The target was an I78 family peptidase inhibitor from Pseudomonadota, possibly a single domain of it.

Target sequence: MDNSTKTNVCRPDAAEALVDMNRLTDEQAMQRTGATIVRQIAPGQGVTMDYRQERVTIETDPRTGKITRAACG

Starting nanobody, numbered sequentially along the chain: QVQLVESGGGLVQAGGSLRLSCAASGYTSSNYWVGWFRQAPGKEREGVAAMIGRRGLPLYADSVKGRFTISRDKGKNTVYLQMDSLKPEDTATYYCAAVDLPEGSKGKLQWGQGTQVTVSS

A model of the two together, with the target as the first chain:
């Protein structure tokens, strides 16, 4: 069995659980959510509007270092 | 089956405002990923704004950041796009699109029919 758990799909509940944690590395985010692509953003940062099931998008407040929002997509 | 219906488009002078609505009907499990896209004649469809996740993470294209605001109602069946400080360059057919989660592996966007926004100079 591969270590990827066979889905390569970001888990919504796991992504929501990141909120209020300190900023994570991409590897930590992938391990916690199942995502294989990580998009780290600051509040107000412009991004592409594509849907990707394997991506987690994580908003971190640069002033506090805390994750404020996170979602698959 | 999800059906999406946009409304709120129209003709407005530059500097004006419009509010678009995207109402979902049928069965959608969460409105987990909902986005607004637009297409002007002769151009590729482009993403404008999206609301993703259960808590609602708003995302914007650089071209509309600070002028457009995406939101959704408490029931989460309707997503809005508030468009302020409109420019002639915003003229386009606006579409909403959504996907059901958590099973996004088949995650094709489901598209509405579009609503026309025309901004005159």
């Amino acid at each position: 069995m591969d270590n990827s758990t066979k889905t390569n799909v970001c888990r919504p509940d796991a992504a929501e659980a990141l909120v209020d944690m300190n900023r994570l590395t991409d590897e930590q985010a992938m391990q916690r959510t199942g995502a294989t692509i990580v998009r780290q953003i600051a509040p107000g940062q412009g991004v592409t509007m594509d849907y990707r099931q394997e991506r987690v998008t994580i908003e971190t407040d640069p002033r506090t270092g805390k994750i404020t929002r996170a979602a698959c997509g | 089956q999800v059906q999406l219906v946009e409304s709120g488009g129209g003709l407005v002078q530059a500097g004006g405002s419009l509010r678009l609505s995207c109402a979902a009907s049928g069965y959608t499990s969460s409105n987990y990923w909902v986005g607004w896209f637009r297409q002007a004649p002769g151009k590729e469809r482009e993403g404008v704004a999206a609301m993703i996740g259960r808590r609602g993470l708003p995302l914007y294209a650089d071209s509309v950041k600070g002028r457009f605001t995406i939101s959704r109602d408490k029931g989460k069946n309707t997503v809005y796009l508030q468009m302020d400080s409109l420019k002639p360059e915003d003229t386009a057919t606006y579409y909403c699109a959504a996907v059901d989660l958590p099973e996004g592996s088949k995650g094709k966007l489901q598209w509405g029919q579009g609503t026309q926004v025309t901004v005159s100079s």

All structures and changes in binding described here were predicted by computation, not measured.

## Trial 1

Gly56→Ser and Leu57→Val, both in the binder's CDR2, gave a design inferior by the score to the start. Gly56 had made a backbone hydrogen bond to target Arg69, while Leu57 lay against target Thr57, Glu59 and Arg69. The variant could not be placed reliably. Serine may have restricted the loop, or valine may have been too short.

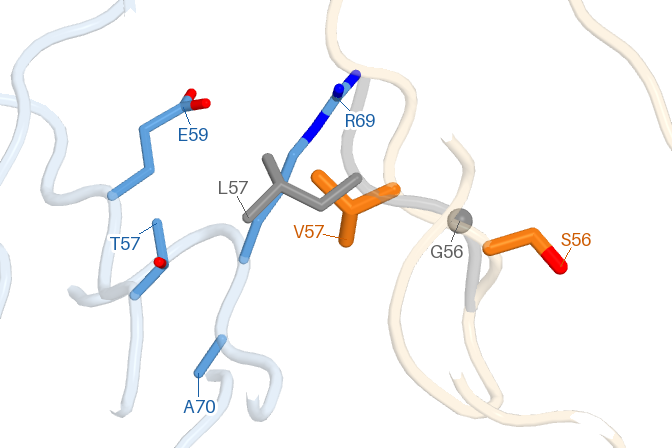
Gly56→Ser and Leu57→Val near target Thr57, Glu59 and Arg69, with old side chains gray, new ones orange and target residues blue. These views use one predicted model apiece and draw its polar contacts as dashes; the text counts only contacts that most of the models share.

## Trial 2

Pairing Ile52→Tyr with Leu57→Val in CDR2 was far inferior by the score. Ile52 had rested on target Ala71, and again no trustworthy pose emerged. A tyrosine ring may have been too bulky there, although the accompanying loss of Leu57 left the cause open.

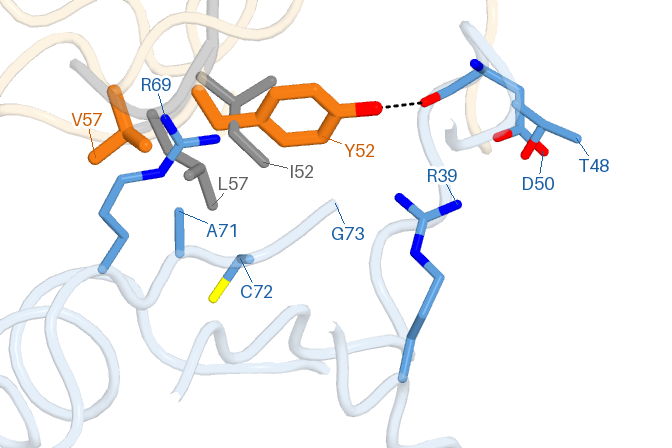
Ile52→Tyr and Leu57→Val, with target Arg69, Ala71 and Cys72.

## Trial 3

The CDR3 swaps Pro102→Ile and Lys108→Ser were superior by the score, and the variant replaced the start as the running best. Position 102 only grazed target Pro12, and 108 had no stable contact, before or after.

Elsewhere, binder Trp33 gained contact with target Asp50 and Gly73, and binder Arg55 with target Arg69, while binder Tyr32 let go of target Pro12 and Cys72. Removing a rigid proline may have let the loops resettle, but neither swap was tested alone.

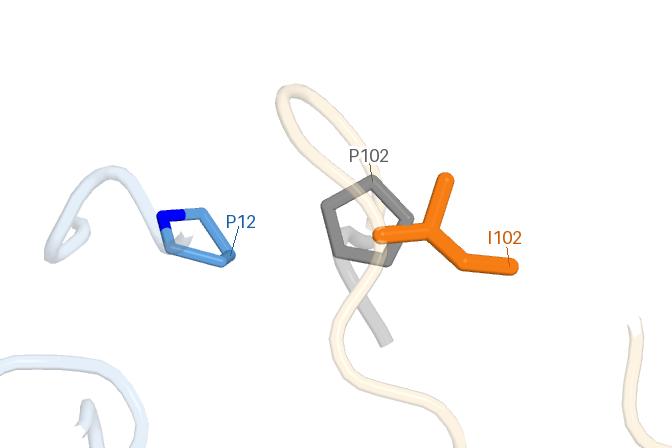
Pro102→Ile beside target Pro12.

## Trial 4

With Ile52→Val and Leu59→Gly in CDR2, the design was far inferior to the running best by the score. Ile52 had touched target Thr57 and Ala71, and Leu59 had covered target Val47 and Met49. No dependable pose was found, perhaps because shrinking both side chains removed hydrophobic contact with nothing to replace it.

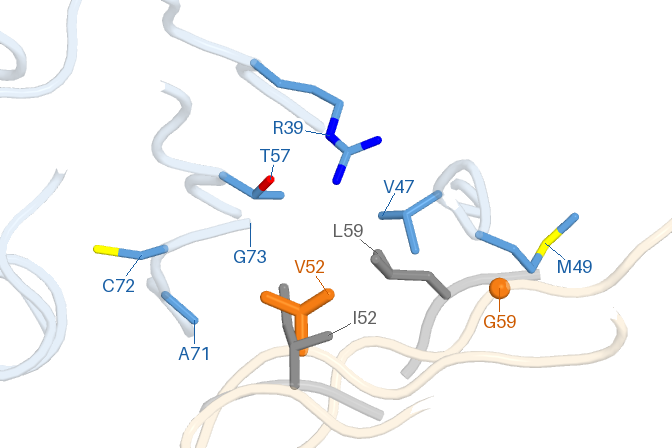
Ile52→Val and Leu59→Gly, with target Val47, Met49, Thr57 and Ala71.

## Trial 5

Ile52→Val together with Pro58→Ile, also in CDR2, proved far inferior by the score. Val52 still reached target Ala71 but not Thr57, and Ile58 only brushed target Arg69, against which the proline had rested. Binder Leu57 picked up target Thr57. However, framework Tyr60 lost its backbone hydrogen bond with target Val47, and binder Trp33 lost target Asp50 and Gly73, suggesting a looser fit overall.

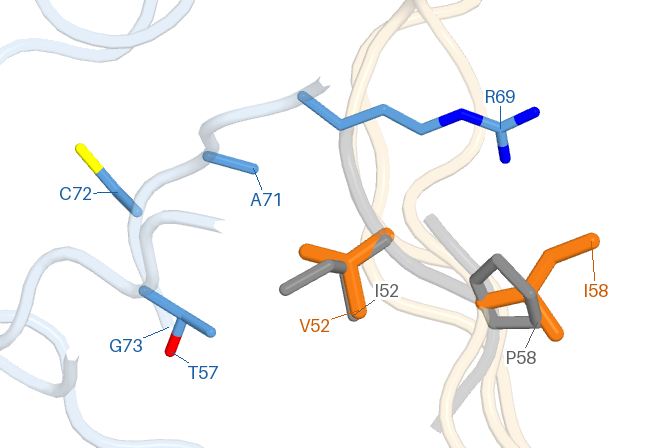
Ile52→Val and Pro58→Ile near target Thr57, Arg69 and Ala71.

## Trial 6

Ile52→Val, Pro58→Ile and Leu59→Gly were then made together. By the score this design was far superior, and it became the running best.

Val52 and Gly59 touched the target only lightly, but Ile58 formed a backbone-to-backbone hydrogen bond with target Val47. The framework hydrogen bonds from Tyr60 to target Val47 and from Lys65 to target Gly44 disappeared. Binder Trp33 and Ala50 closed on target Met49, previously covered by Leu59, and the backbone of binder Arg55 bonded to target Arg69.

Trials 4 and 5 showed that, alongside Val52, the swaps at 58 and 59 each needed the other. Plausibly, replacing proline supplied a backbone NH, while glycine made room for it to approach the target. Swaps that fail separately can succeed together.

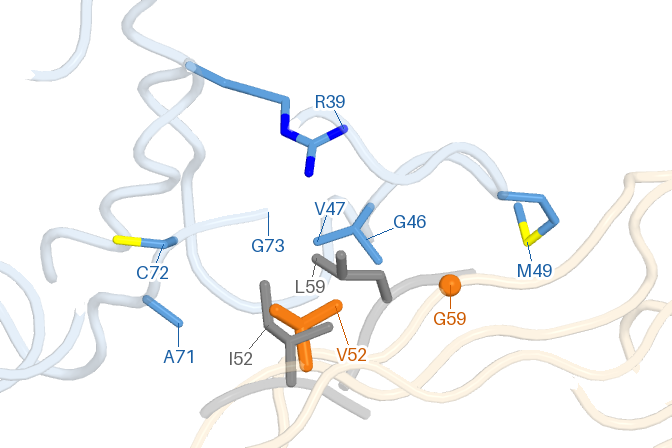
Leu59→Gly and Ile52→Val, with target Gly46, Val47, Met49 and Ala71.

## Trial 7

Gly53→Met in CDR2 and Gly107→Ile in CDR3 left the design far inferior by the score. Ile107 settled against target Tyr51 and Gln53, which glycine had only skimmed, but Met53 lost glycine's faint contact with target Glu16 and Ala71. Binder Arg54 lost its backbone hydrogen bond to target Glu16, and binder Trp33 parted from target Asp50 and Gly73. Either glycine may have been needed for loop shape.

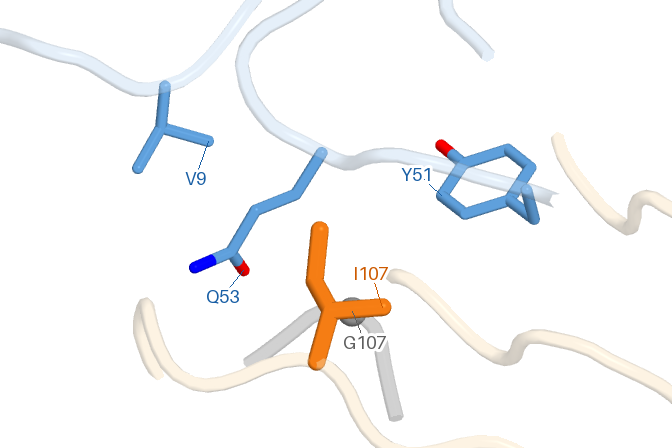
Gly107→Ile near target Tyr51 and Gln53.

## Trial 8

Three CDR2 swaps, Gly53→Tyr, Arg55→Lys and Gly59→Asp, were together far inferior by the score. Arg55 had lain across target Val19 and Arg69, and both glycines had been at the target's surface. The variant's placement was uncertain. Tyrosine may have crowded the loop, and aspartate would have brought a charge near the hydrophobic target residues Val47 and Met49.

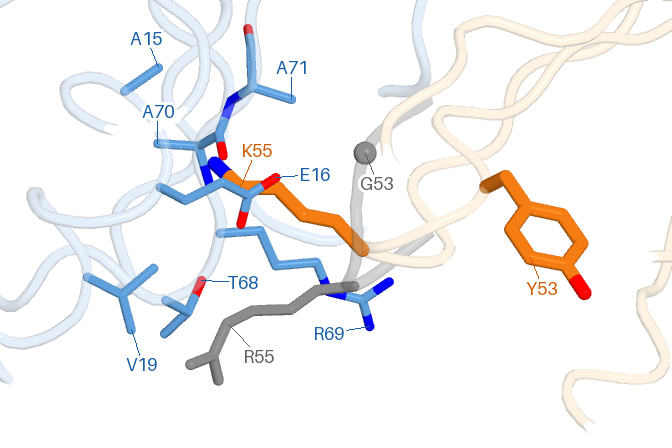
Arg55→Lys and Gly53→Tyr, laid onto the earlier design's pose, with target Glu16, Val19, Arg69 and Ala71.

## Trial 9

A variant carrying Trp33→Tyr in CDR1 and Val99→Leu in CDR3 came out far inferior by the score. Tryptophan had spanned target Met49, Asp50, Tyr51 and Gly73. Tyrosine hydrogen-bonded to the Met49 backbone but lay against only Tyr51, which Leu99 touched as valine had. Binder Leu109 lost target Tyr51, and binder Leu57 lost target Glu59. The new hydrogen bond apparently could not replace the larger ring's coverage.

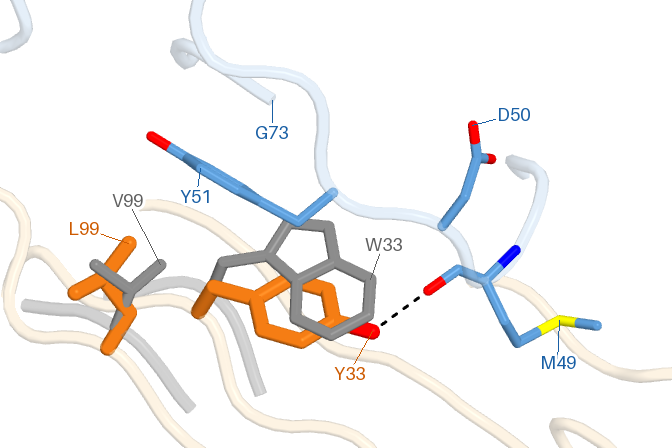
Trp33→Tyr and Val99→Leu, with target Met49, Asp50, Tyr51 and Gly73.

## Trial 10

Arg55→Trp and Leu57→Arg in CDR2 were far inferior by the score. Both original residues had leaned on target Arg69, with Leu57 also reaching target Thr57, Glu59 and Ala70. No credible pose was obtained. Arginine at 57 might have paired with Glu59, but would also have put a positive charge beside Arg69, and tryptophan's bulk may have added strain.

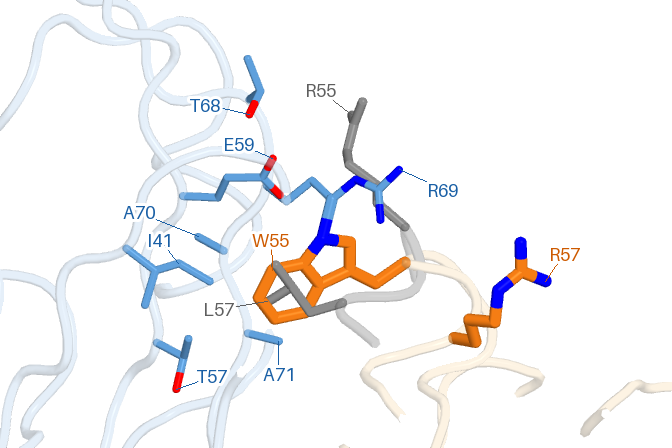
Arg55→Trp and Leu57→Arg near target Thr57, Glu59 and Arg69.

## Trial 11

Asp100→Glu and Ser105→Gly in CDR3 yielded a design superior by the score, and both were carried into the running best. Neither position had a lasting target contact before or after, so the contacts did not explain the gain. An indirect effect on the loop's shape was possible.

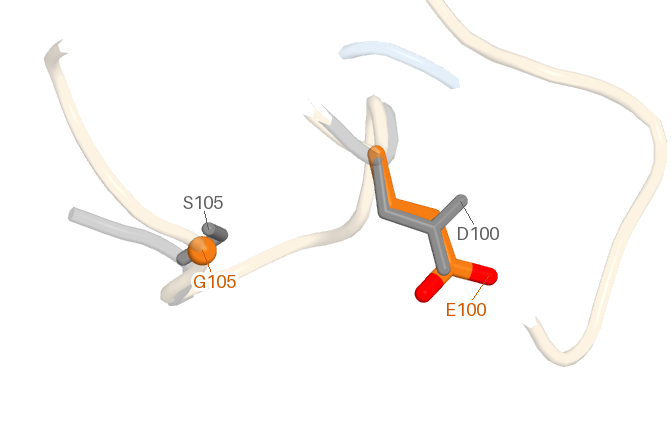
Ser105→Gly and Asp100→Glu, with no target residue close enough to be drawn.

## Trial 12

The CDR2 swaps Leu57→Phe and Ile58→Tyr were inferior by the score. Phe57 kept leucine's partners and added target Ile41, Val47 and Ala71, while Tyr58 preserved the backbone bond with target Val47. Binder Glu103 gained a hold on target Asp13.

At target Glu16, binder Arg54 traded its backbone bond and close fit for a salt bridge, and binder Asn31 lost contact. The rings may have shifted the loop, and broader contact at one position did not mean better predicted binding.

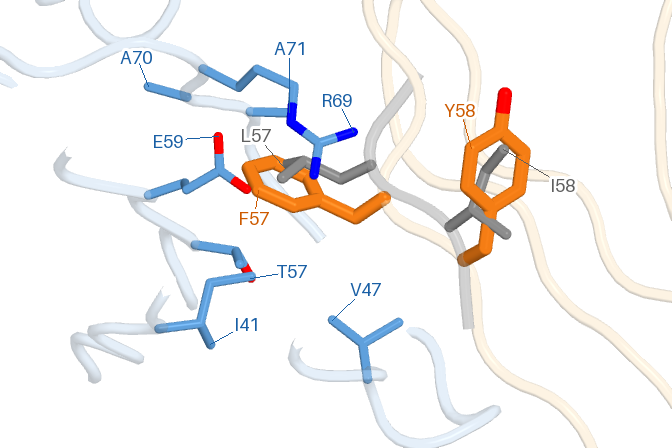
Leu57→Phe and Ile58→Tyr, with target Ile41, Val47, Thr57, Glu59 and Arg69.

## Trial 13

By the score, Ala50→Leu in CDR2 with Glu103→Pro in CDR3 was far inferior. Leu50 met target Met49 as alanine had, but binder Trp33 lost that contact, possibly displaced by the larger side chain. Pro103 gave up glutamate's contact with target Arg11 and only grazed target Asp13. Binder Leu109 also left target Tyr51, consistent with a distorted CDR3.

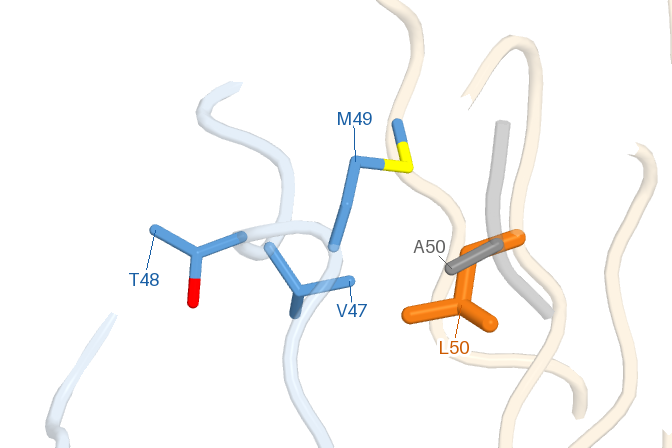
Ala50→Leu near target Val47, Thr48 and Met49.

## Trial 14

Asn31→Leu in CDR1 and Arg55→Asn in CDR2 produced a far inferior design by the score. Leu31 lost asparagine's contact with target Glu16. Asn55 kept the backbone bond to target Arg69 but no longer lay along it or target Val19, probably for lack of length. Binder Tyr32 returned to target Pro12 and Cys72, while binder Trp33 lost target Met49, Asp50 and Gly73.

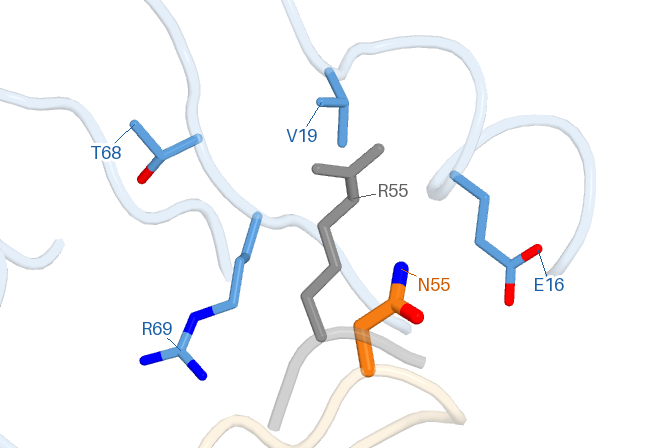
Arg55→Asn, with target Glu16, Val19 and Arg69.

## Trial 15

Combining Asn31→Gly, Ile58→Val and Gly107→Asp, one in each CDR, was far inferior by the score. Gly31 had no hold on target Glu16, Val58 retained the backbone bond with target Val47, and Asp107 pressed against target Tyr51 and Gln53. Binder Tyr32 again engaged target Pro12 and Cys72 as binder Trp33 lost target Met49 and Gly73. This echo of trial 14 suggested that Asn31 helped position CDR1.

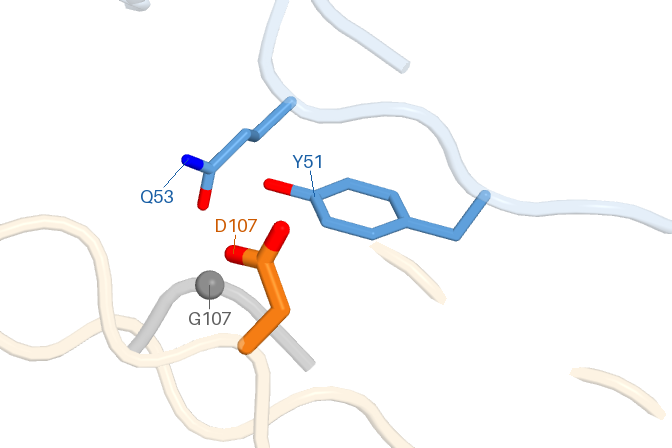
Gly107→Asp beside target Tyr51 and Gln53.

## Trial 16

Arg54→Asn with Arg55→Tyr in CDR2 was inferior by the score. Asn54 stayed against target Glu16 and hydrogen-bonded to it in place of arginine's backbone bond. Tyr55 reproduced the contacts with target Val19 and Arg69, backbone bond included, though binder Asn31 lost target Glu16. With so much preserved, the cause was unclear. Removing two positive charges near an acidic patch may have contributed.

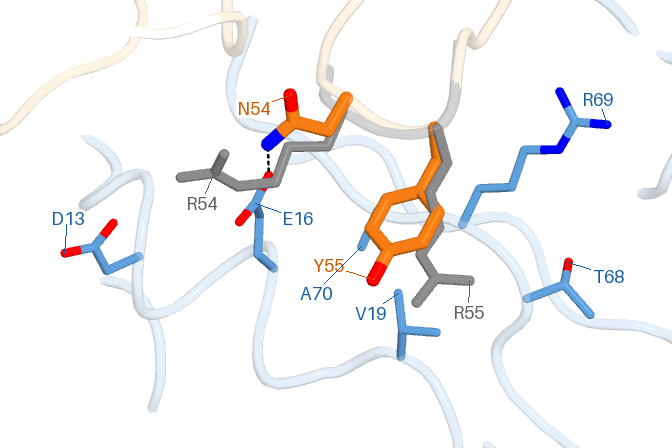
Arg55→Tyr and Arg54→Asn, with target Asp13, Glu16, Val19 and Arg69.

## Trial 17

Ile58→Pro in CDR2, with Ile102→Pro and Glu103→Pro in CDR3, was far inferior by the score. Ile58 had bonded to target Val47, Ile102 had brushed target Pro12, and Glu103 had touched target Arg11. The variant had no convincing pose. Proline at 58 could not donate a backbone hydrogen bond, and consecutive prolines probably constrained CDR3.

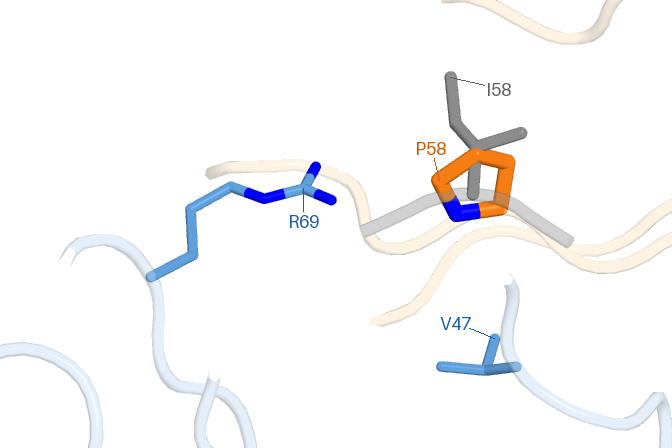
Ile58→Pro near target Val47 and Arg69.

## Trial 18

Arg55→Leu and Gly59→Ile in CDR2 were far inferior to the running best by the score. Leu55 kept target Val19 but lost target Arg69, including the backbone bond. Ile59 made firmer contact with target Val47 and Met49, yet binder Asn31 lost target Glu16, Leu57 lost target Glu59, and Arg54 exchanged its backbone bond to Glu16 for a salt bridge. Refilling position 59 may have pushed CDR2 out of place.

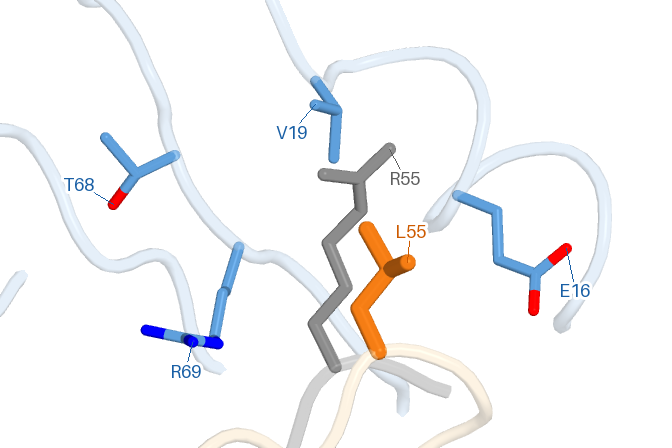
Arg55→Leu, with target Glu16, Val19 and Arg69.

## What the predictions favor

The best design overall came from trial 11 and carried Ile52→Val, Pro58→Ile, Leu59→Gly, Asp100→Glu, Pro102→Ile, Ser105→Gly and Lys108→Ser. It was far superior to the start by the score, with a confidently predicted interface.

Final sequence: QVQLVESGGGLVQAGGSLRLSCAASGYTSSNYWVGWFRQAPGKEREGVAAMVGRRGLIGYADSVKGRFTISRDKGKNTVYLQMDSLKPEDTATYYCAAVELIEGGKGSLQWGQGTQVTVSS

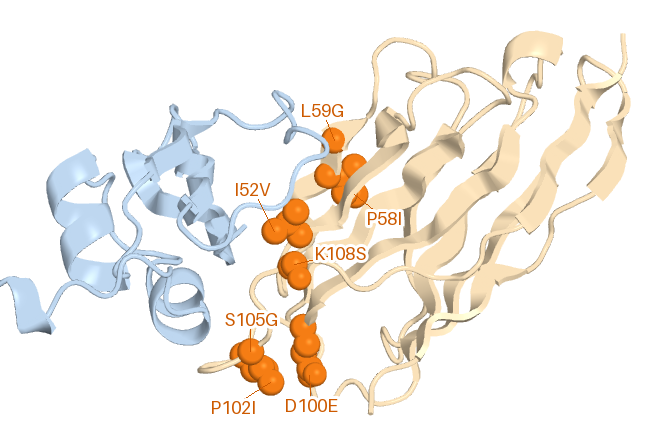
The final complex, with the target pale blue, the binder pale orange and side chains that differ from the start as orange spheres.

The predictions favored a CDR2 that lay close enough for backbone hydrogen bonds: binder 54 to target Glu16, 55 and 56 to target Arg69, and 58 to target Val47. That fit went with a non-proline residue at 58 and glycine at 59. Long arginines at binder 54 and 55 and a medium-sized hydrophobic leucine at 57 fared best.

Around target Met49 and Tyr51, the predictions favored the broad ring of binder Trp33, a small Ala50, and the aliphatic Val99 and Leu109. Binder Asn31 supplied a polar partner for target Glu16, Leu101 covered target Pro12 and Cys72, and Glu103 met the oppositely charged target Arg11.

Designs fared worse when they added side chains at binder glycines 53, 56, 59 or 107, enlarged Ala50, shrank Trp33 or put proline at 103. Since all these swaps came in combinations, they are cautions rather than isolated effects. Above all, the predictions argued against gaining a local contact at the expense of Trp33's coverage or CDR2's backbone bonds.